The target, CysO-cysteine peptidase (possibly one domain of it): MLTITQALHDQIVAHARQDHPDEACGVVAGPVGSGRPERFIPMLNAARSPTFYEFDSGDLLKLYREMDDRDEEPVVIYHSHTATEAYPSRTDISYANEPGAHYVLVSTADTDDAGPFQFRSFRIVDGEVTEEEVKIVEAYG

The starting design, a 66-residue minibinder: QSLEEKERVAEELLAEFVGEEAVEALRRSTGRYSPEAIREVLRTGSFSPRQKRFLRFLIMLFYESR

The two are predicted to dock like this:
Amino acid sequence: MLTITQALHDQIVAHARQDHPDEACGVVAGPVGSGRPERFIPMLNAARSPTFYEFDSGDLLKLYREMDDRDEEPVVIYHSHTATEAYPSRTDISYANEPGAHYVLVSTADTDDAGPFQFRSFRIVDGEVTEEEVKIVEAYG
Amino acid sequence: QSLEEKERVAEELLAEFVGEEAVEALRRSTGRYSPEAIREVLRTGSFSPRQKRFLRFLIMLFYESR
């Protein structure tokens, strides 16, 4: 189960909608071992593409150094799909290498009129995908 | 972003956070800085939890969603 604040959920969704029709991507960092998403880190899709995303190499280096300095790790790794459902692609699964992270997908395909699954969370462990429940809270308890 | 630039950033992170020995090992093996090479180094090497975190993060550098 992913427990995440309404504010962080809304920030991820807003980033995905703002970058549409390009895929959005980013991270929510939290203290090492906490499992608690705390710091929203939207990232530039260096590919500027509606069908894939790519992190800028310099931005990744910066991100990693900032998290290491803060004793943080990526708790949520997110990206958006602009024309398909919010489910990890075969490529997403093959490159997933953070078994402790929550892989969040947002679909910005037109589902505003009660379309299913705009915000979904997965665990990806050794190529095996397990969807998990998302619990939205106002604040952590 | 070119593959060359991605490999340069990977090499910098490896040297800084894992050590030059890991850089040299990857250079001698096939698939130097690819996700496959990084996963192999993770599987076969002895690394601290912090070093493993760095190596796993490097895979994101080569990541392209489809």

The site centres on a target helix that presents Ser57, Leu60, Leu61, Tyr64, Arg65 and Asp68. Nearby lie the target's loop from Tyr53 to Asp56 and its stretch from Asp92 to Glu98. The binder meets these surfaces mainly with its first and fourth helices and its two ends. Every structure and outcome here is computed rather than measured.

## Glu64→Gly

Suppose Glu64→Gly were introduced into the starting binder. What would happen to its binding?

Result: Probably little change at all. The binder's Glu64, in its C-terminal loop, only grazes the target's Tyr53 and Thr91, and glycine only grazes the target's Phe52. There seems to be little to lose, and the starting design stays.

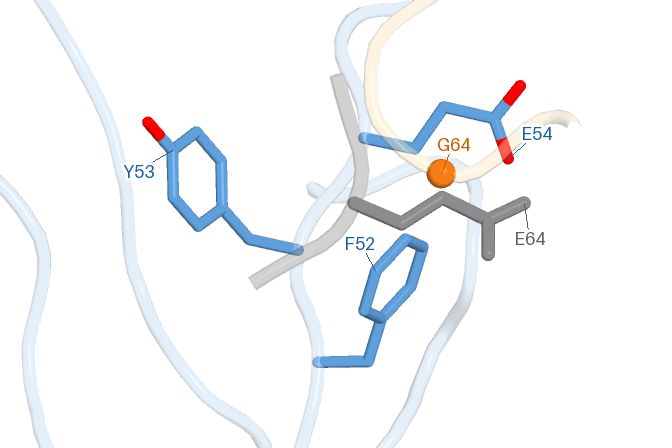
Glu64→Gly near the target's Phe52, Tyr53 and Glu54, with the old side chain gray, the new one orange and target residues blue. Dashes in these pictures mark polar contacts in a single prediction; the text counts only contacts that most of the models share.

## Phe54→Ala

Is the Phe54→Ala mutant predicted to hold onto the target as well as before?

Result: Yes, and far better. In the binder's fourth helix, Phe54 rests against the target's Tyr64. Alanine keeps that contact and adds a hydrogen bond to it from the backbone. The binder's Glu12, Phe17 and Phe57 also gain packing against the target's Leu61, Asp68 and Pro74, respectively. Removing a bulky ring plausibly lets the helices settle closer. This becomes the best design so far.

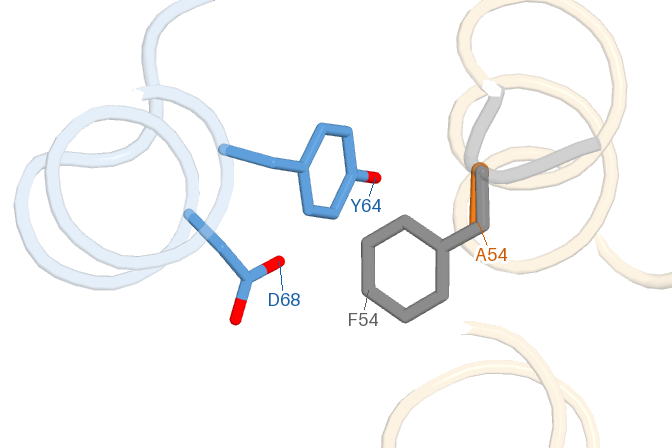
Phe54→Ala beside the target's Tyr64 and Asp68.

## Phe57→His

Give a verdict on Phe57→His: tighter, looser, or the same binding?

Result: Predicted far looser. The binder's Phe57, also in the fourth helix, sits among the target's Leu60, Leu63, Tyr64, Met67 and Pro74. With histidine, no reliable bound arrangement emerges, so there are no new contacts to compare. A polar ring probably suits this greasy pocket poorly.

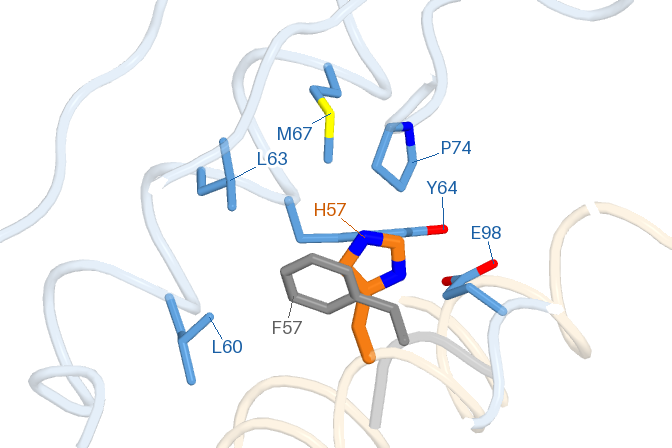
Phe57→His with the target's Leu60, Leu63, Tyr64, Met67 and Pro74.

## Phe57→Ile

Is the Phe57→Ile mutant predicted to be the better binder here?

Result: No, predicted far worse. Isoleucine still meets the target's Leu60 and Tyr64 but misses Leu63, Met67 and Pro74, and the backbone hydrogen bond from the binder's Ala54 disappears. Hydrophobicity alone appears insufficient: a short, branched side chain lacks the ring's reach.

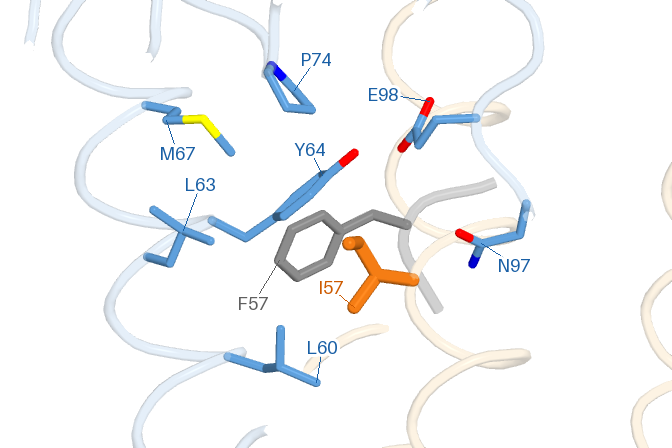
Phe57→Ile with the target's Leu60, Leu63, Tyr64, Met67 and Pro74.

## Arg56→Thr

Should Arg56→Thr be considered a downgrade from the best design so far?

Result: Yes, a predicted downgrade. From the binder's fourth helix, Arg56 lies against the target's Glu98 and forms a salt bridge with it. Threonine, short and uncharged, merely brushes the target's Asn97 and Glu98. The binder's Arg39 also loses its hydrogen bond to the backbone of the target's Ala96. This acidic spot seems to favor a long, positive partner.

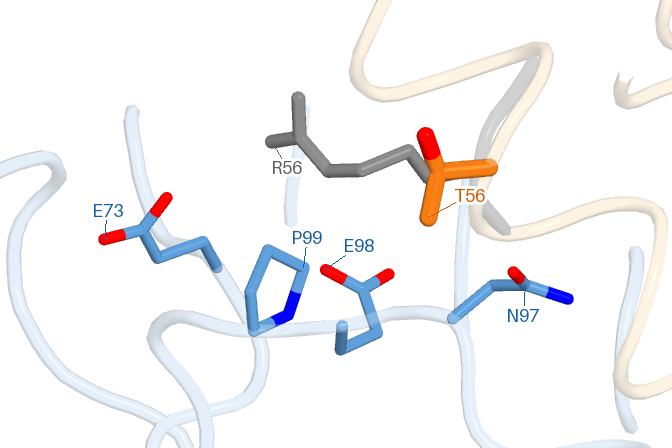
Arg56→Thr beside the target's Asn97 and Glu98.

## Glu64→Gly with Ala54 in place

Suppose Glu64→Gly were introduced now that the binder carries Ala54. What would happen to its binding?

Result: It would likely improve. Glu64 skims the target's Tyr53, Thr91 and Tyr95, while glycine makes no lasting contact. The gain appears elsewhere, as a hydrogen bond from the backbone of the binder's Arg56 to the target's Asn97. A more flexible tail may help once Ala54 has adjusted the fit, which would explain why the same swap did little earlier. The best design so far is now Phe54→Ala/Glu64→Gly.

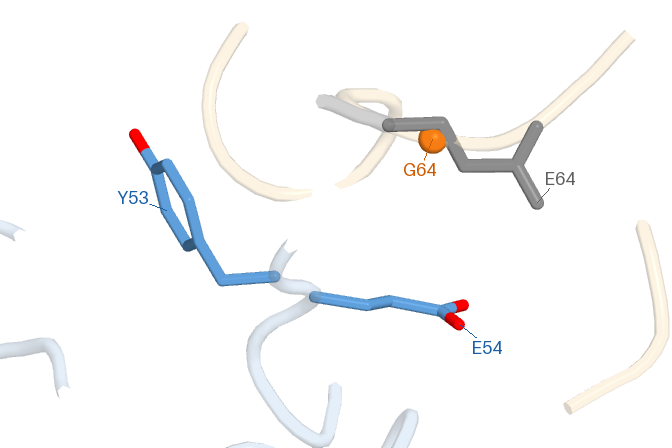
Glu64→Gly near the target's Tyr53 and Glu54.

## Arg50→Val

Is the Arg50→Val mutant expected to hold onto the target as well as before?

Result: No, it is predicted to hold on less well. Arg50, early in the binder's fourth helix, forms a salt bridge with the target's Asp68. Valine cannot pair with that charge and hardly reaches the target's Tyr64. The backbone bond from the binder's Arg56 goes too, so this edge pairing may help seat the whole helix.

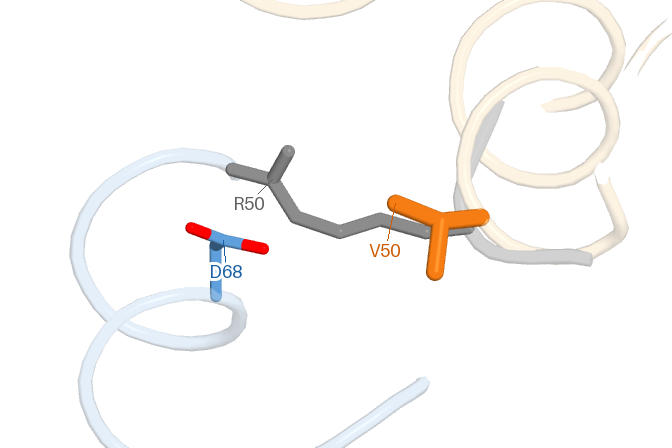
Arg50→Val beside the target's Asp68.

## Tyr63→Arg

What is the verdict on Tyr63→Arg: tighter, looser, or the same?

Result: Predicted about the same. In the binder's tail, Tyr63 nestles against the target's Tyr53, Thr91, Asp92 and Tyr95 and hydrogen-bonds to Asp92. Arginine still lies against both tyrosines, forms a salt bridge with Asp92 and bonds to the Tyr53 backbone. Either side chain apparently supplies a flat surface and a polar tip. Tyrosine stays.

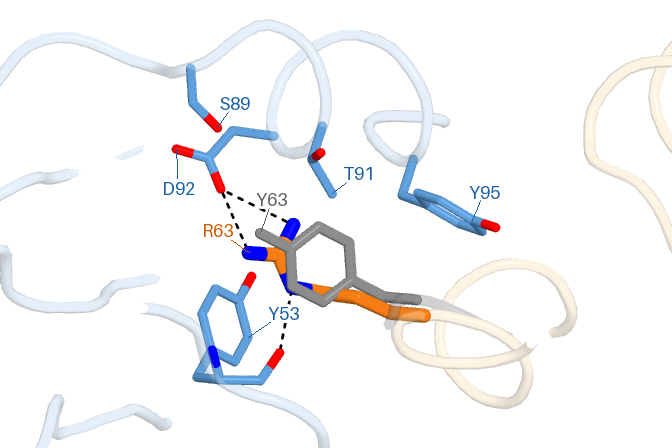
Tyr63→Arg among the target's Tyr53, Thr91, Asp92 and Tyr95.

## Pro35→Val

Does Pro35→Val make the better binder in the predictions?

Result: No, predicted worse. Pro35, in the binder's third helix, leans on the target's Tyr95, and valine does likewise. The losses are remote: the binder's Arg56 drops its backbone bond to the target's Asn97, and its Met60 leaves the target's Ile77. Proline's rigidity may help position the surrounding structure, though the local contact offers no explanation.

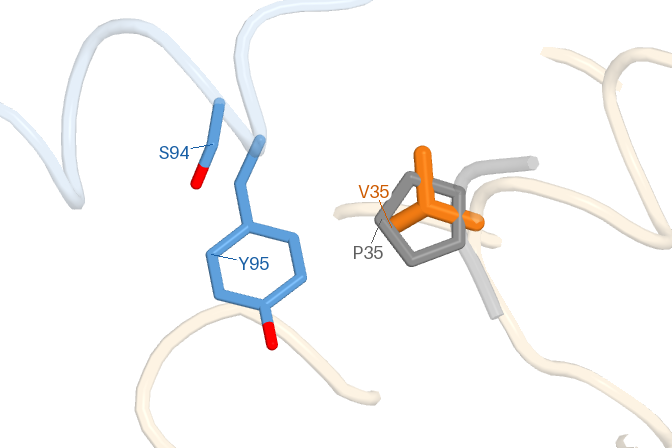
Pro35→Val beside the target's Ser94 and Tyr95.

## Phe62→Ile

Would Phe62→Ile be a step down from the best design so far?

Result: No, essentially a lateral move in the predictions. Phe62, in the binder's fourth helix, only skims the target's Tyr95, and isoleucine has no persistent contact. Some contacts of the binder's Gln1 and Phe57 slip without evident cost. Position 62 looks peripheral, and the swap is not kept.

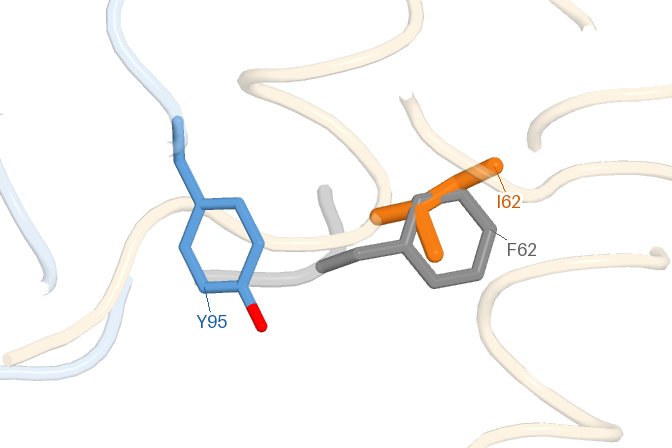
Phe62→Ile near the target's Tyr95.

## Val9→Thr

Suppose Val9→Thr were introduced. What would happen to binding?

Result: Probably very little. Val9, in the binder's first helix, touches the target's Ser57 and Leu61. Threonine has nearly the same shape, keeps both contacts and adds a hydrogen bond to Ser57. The binder's Gln1 meanwhile loses its bonds to the target's Glu54 and Phe55, perhaps cancelling the gain. Valine stays.

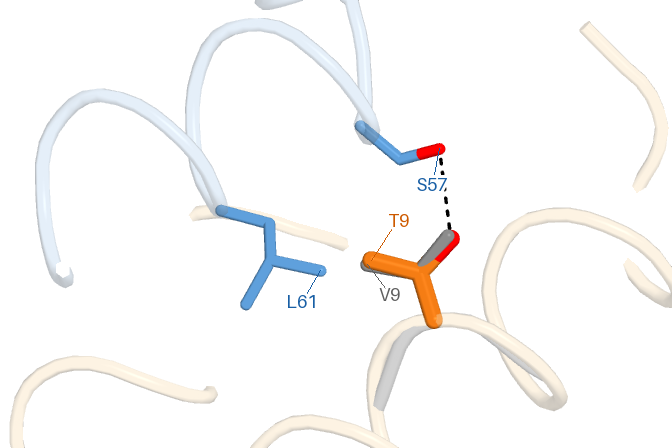
Val9→Thr against the target's Ser57 and Leu61.

## Phe57→His with Ala54 and Gly64 in place

With Gly64 also present, is the Phe57→His mutant expected to hold on as well as the best design so far?

Result: No, it is predicted to hold on far less well. This time a bound arrangement does emerge. Histidine touches the target's Leu63 and Tyr64 and hydrogen-bonds to the Leu60 backbone, but loses Met67 and Pro74. The polar bond seems a poor exchange for filling a hydrophobic pocket.

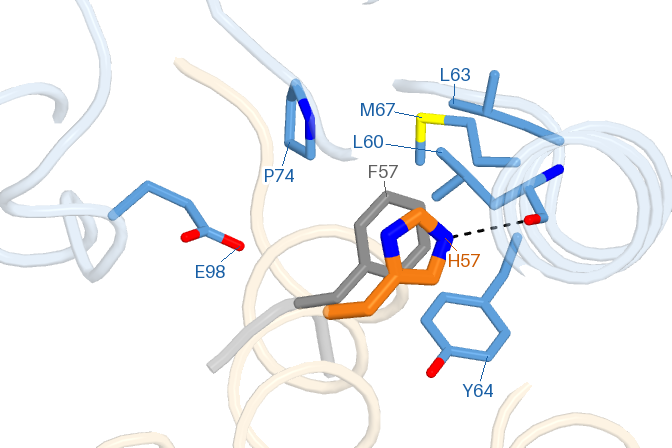
Phe57→His with the target's Leu60, Leu63, Tyr64, Met67 and Pro74.

## Phe17→Ile

Give a verdict on Phe17→Ile: tighter, looser, or the same binding?

Result: Predicted much looser. From the binder's first helix, Phe17 spreads across the target's Tyr64, Arg65 and Asp68, whereas isoleucine reaches only Tyr64. Hydrogen bonds from the binder's Ala54, Arg56 and Tyr63 vanish as well. The broad ring probably steadies the binder across the target helix.

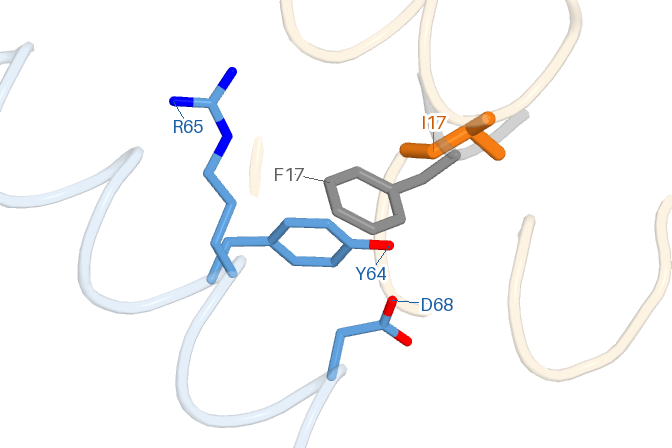
Phe17→Ile beside the target's Tyr64, Arg65 and Asp68.

## Phe57→Trp

Is the Phe57→Trp mutant predicted to be the better binder?

Result: No, predicted far worse. Tryptophan keeps all of phenylalanine's pocket partners and adds a hydrogen bond to the target's Glu98, so its own contacts do not explain the drop. Around it, the binder's Arg53 moves from the target's Val32 to Tyr64 and Glu73, and the binder's Met60 loses the target's Ile77. The larger ring may fit only by displacing its neighbours.

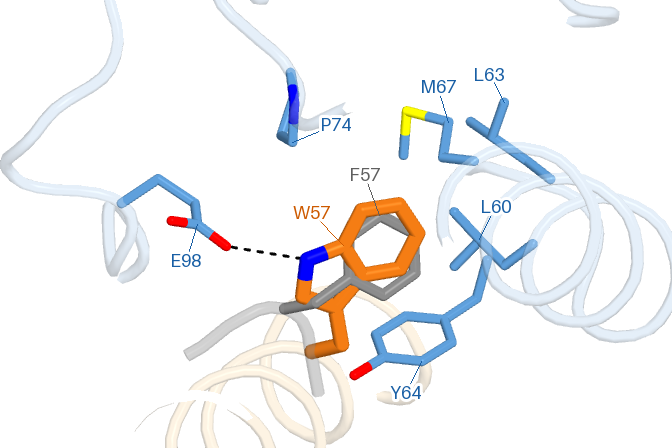
Phe57→Trp with the target's Leu60, Leu63, Tyr64, Met67, Pro74 and Glu98.

## Lys6→Tyr

Should we count Lys6→Tyr as a downgrade from the best design so far?

Result: Yes, a large predicted downgrade. Lys6, in the binder's first helix, forms a salt bridge with the target's Glu54, while tyrosine finds no steady partner. The binder's Gln1, Pro35 and Arg39 also lose contacts. A neutral ring cannot replace the charge pairing, and the binder seems to shift without it.

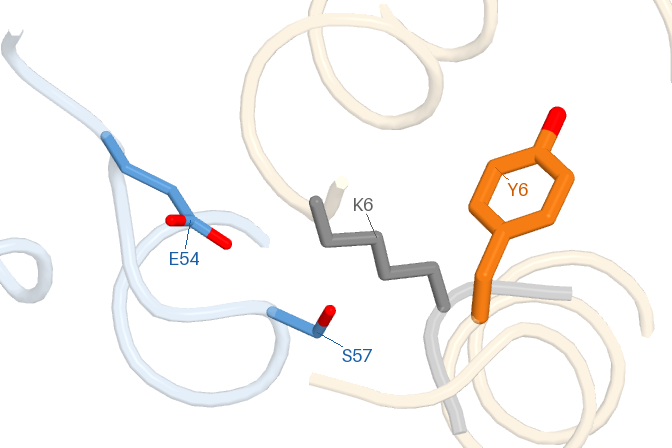
Lys6→Tyr near the target's Glu54 and Ser57.

## Glu16→Asp

Suppose Glu16→Asp were introduced. What would become of binding?

Result: It would probably weaken greatly. Both acids, placed in the binder's first helix, form a salt bridge with the target's Arg65. However, the binder's Phe57 loses the target's Pro74, and its Arg56 loses the backbone bond to Asn97. Aspartate is shorter and less favorable in helices, so keeping the bridge may strain the fit, though the contacts leave the size of the drop unexplained.

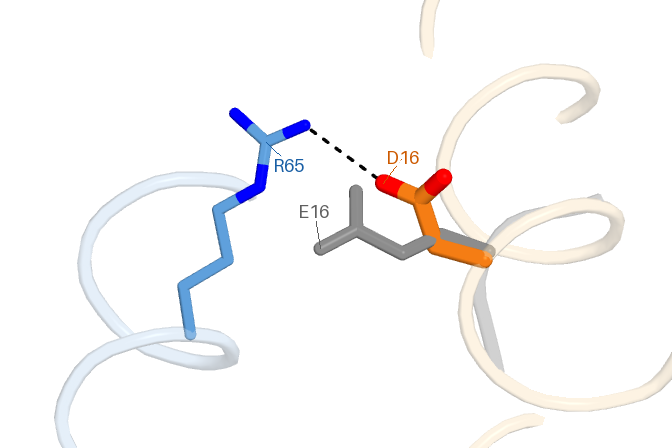
Glu16→Asp beside the target's Arg65.

## Leu61→Trp

With Leu61→Trp, is the binder expected to hold on as well as before?

Result: No, it is predicted to hold on much less well. The binder's Leu61, in the fourth helix, fits against the target's Ser57 and Leu60. Tryptophan keeps only Leu60, and the binder's Pro35 and Ile59 both come away from the target's Tyr95. The extra bulk probably wedges the surfaces apart.

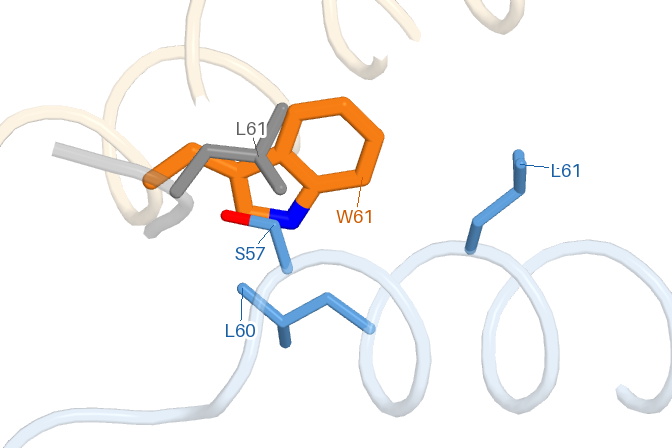
The binder's Leu61→Trp beside the target's Ser57, Leu60 and Leu61.

## Gln1→Ile

What is the verdict on Gln1→Ile: tighter, looser, or the same?

Result: Predicted far looser. At the binder's N-terminus, Gln1 hydrogen-bonds to the target's Glu54 and Ser57 and to the backbone of Phe55 and Ser57. Isoleucine retains only the packing against the target's Asp56. Other mutants shed part of this network at no evident cost, but a nonpolar side chain that loses all of it seems ill suited to this polar patch.

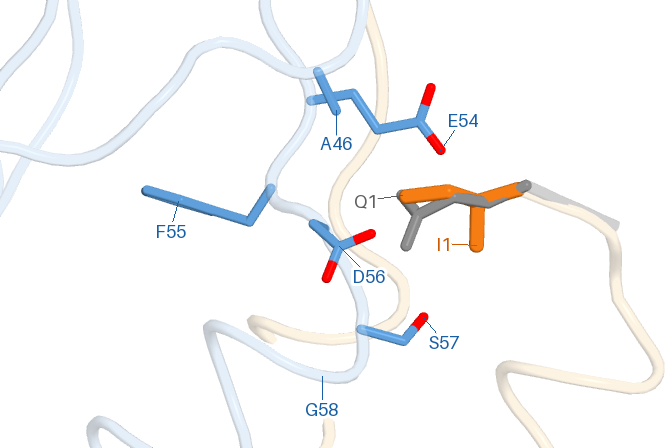
Gln1→Ile beside the target's Glu54, Phe55, Asp56 and Ser57.

## Ile59→Met

Is the Ile59→Met mutant predicted to be the better binder here?

Result: No, predicted comparable. From the binder's fourth helix, both side chains lie against the target's Tyr95 and Asn97. This spot appears to accept either medium-sized hydrophobic residue, and isoleucine stays.

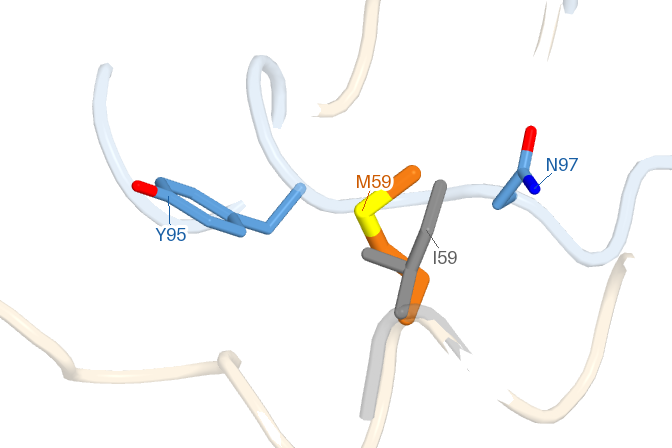
Ile59→Met against the target's Tyr95 and Asn97.

## What the target wants

The best design overall is Phe54→Ala/Glu64→Gly, predicted to bind far better than the start, with a confidently modelled interface.

Its sequence: QSLEEKERVAEELLAEFVGEEAVEALRRSTGRYSPEAIREVLRTGSFSPRQKRALRFLIMLFYGSR

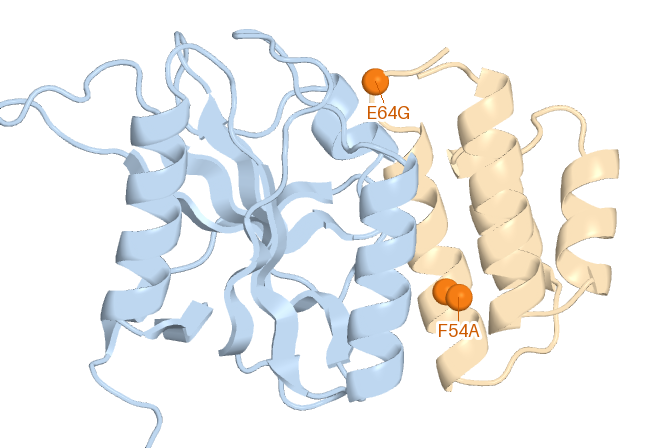
The whole final complex, with the target pale blue, the binder pale orange and the side chains that differ from the start as orange spheres.

The predictions favor a closely fitted hydrophobic core. The binder's Phe57 fills the pocket beside the target's Leu60 and Tyr64, its Phe17 spans Tyr64 to Asp68, and its Leu61 meets Ser57 and Leu60. Small alanine is favored at binder position 54 and, with that in place, glycine at 64. Proline is preferred to valine at 35.

Around the core, they favor long, complementary charges: the binder's Lys6, Glu16, Arg50 and Arg56 pair with the target's Glu54, Arg65, Asp68 and Glu98, respectively. Binder position 1 suits a polar side chain such as glutamine. Positions 9, 59, 62 and 63 each tolerate the alternative tried.

The predictions argue against bulky rings at binder position 54, tryptophan at 57 or 61, histidine at 57, isoleucine in place of Phe17 or Phe57, and shortening or neutralizing the charged partners. An added hydrogen bond counts for little when the surrounding fit suffers.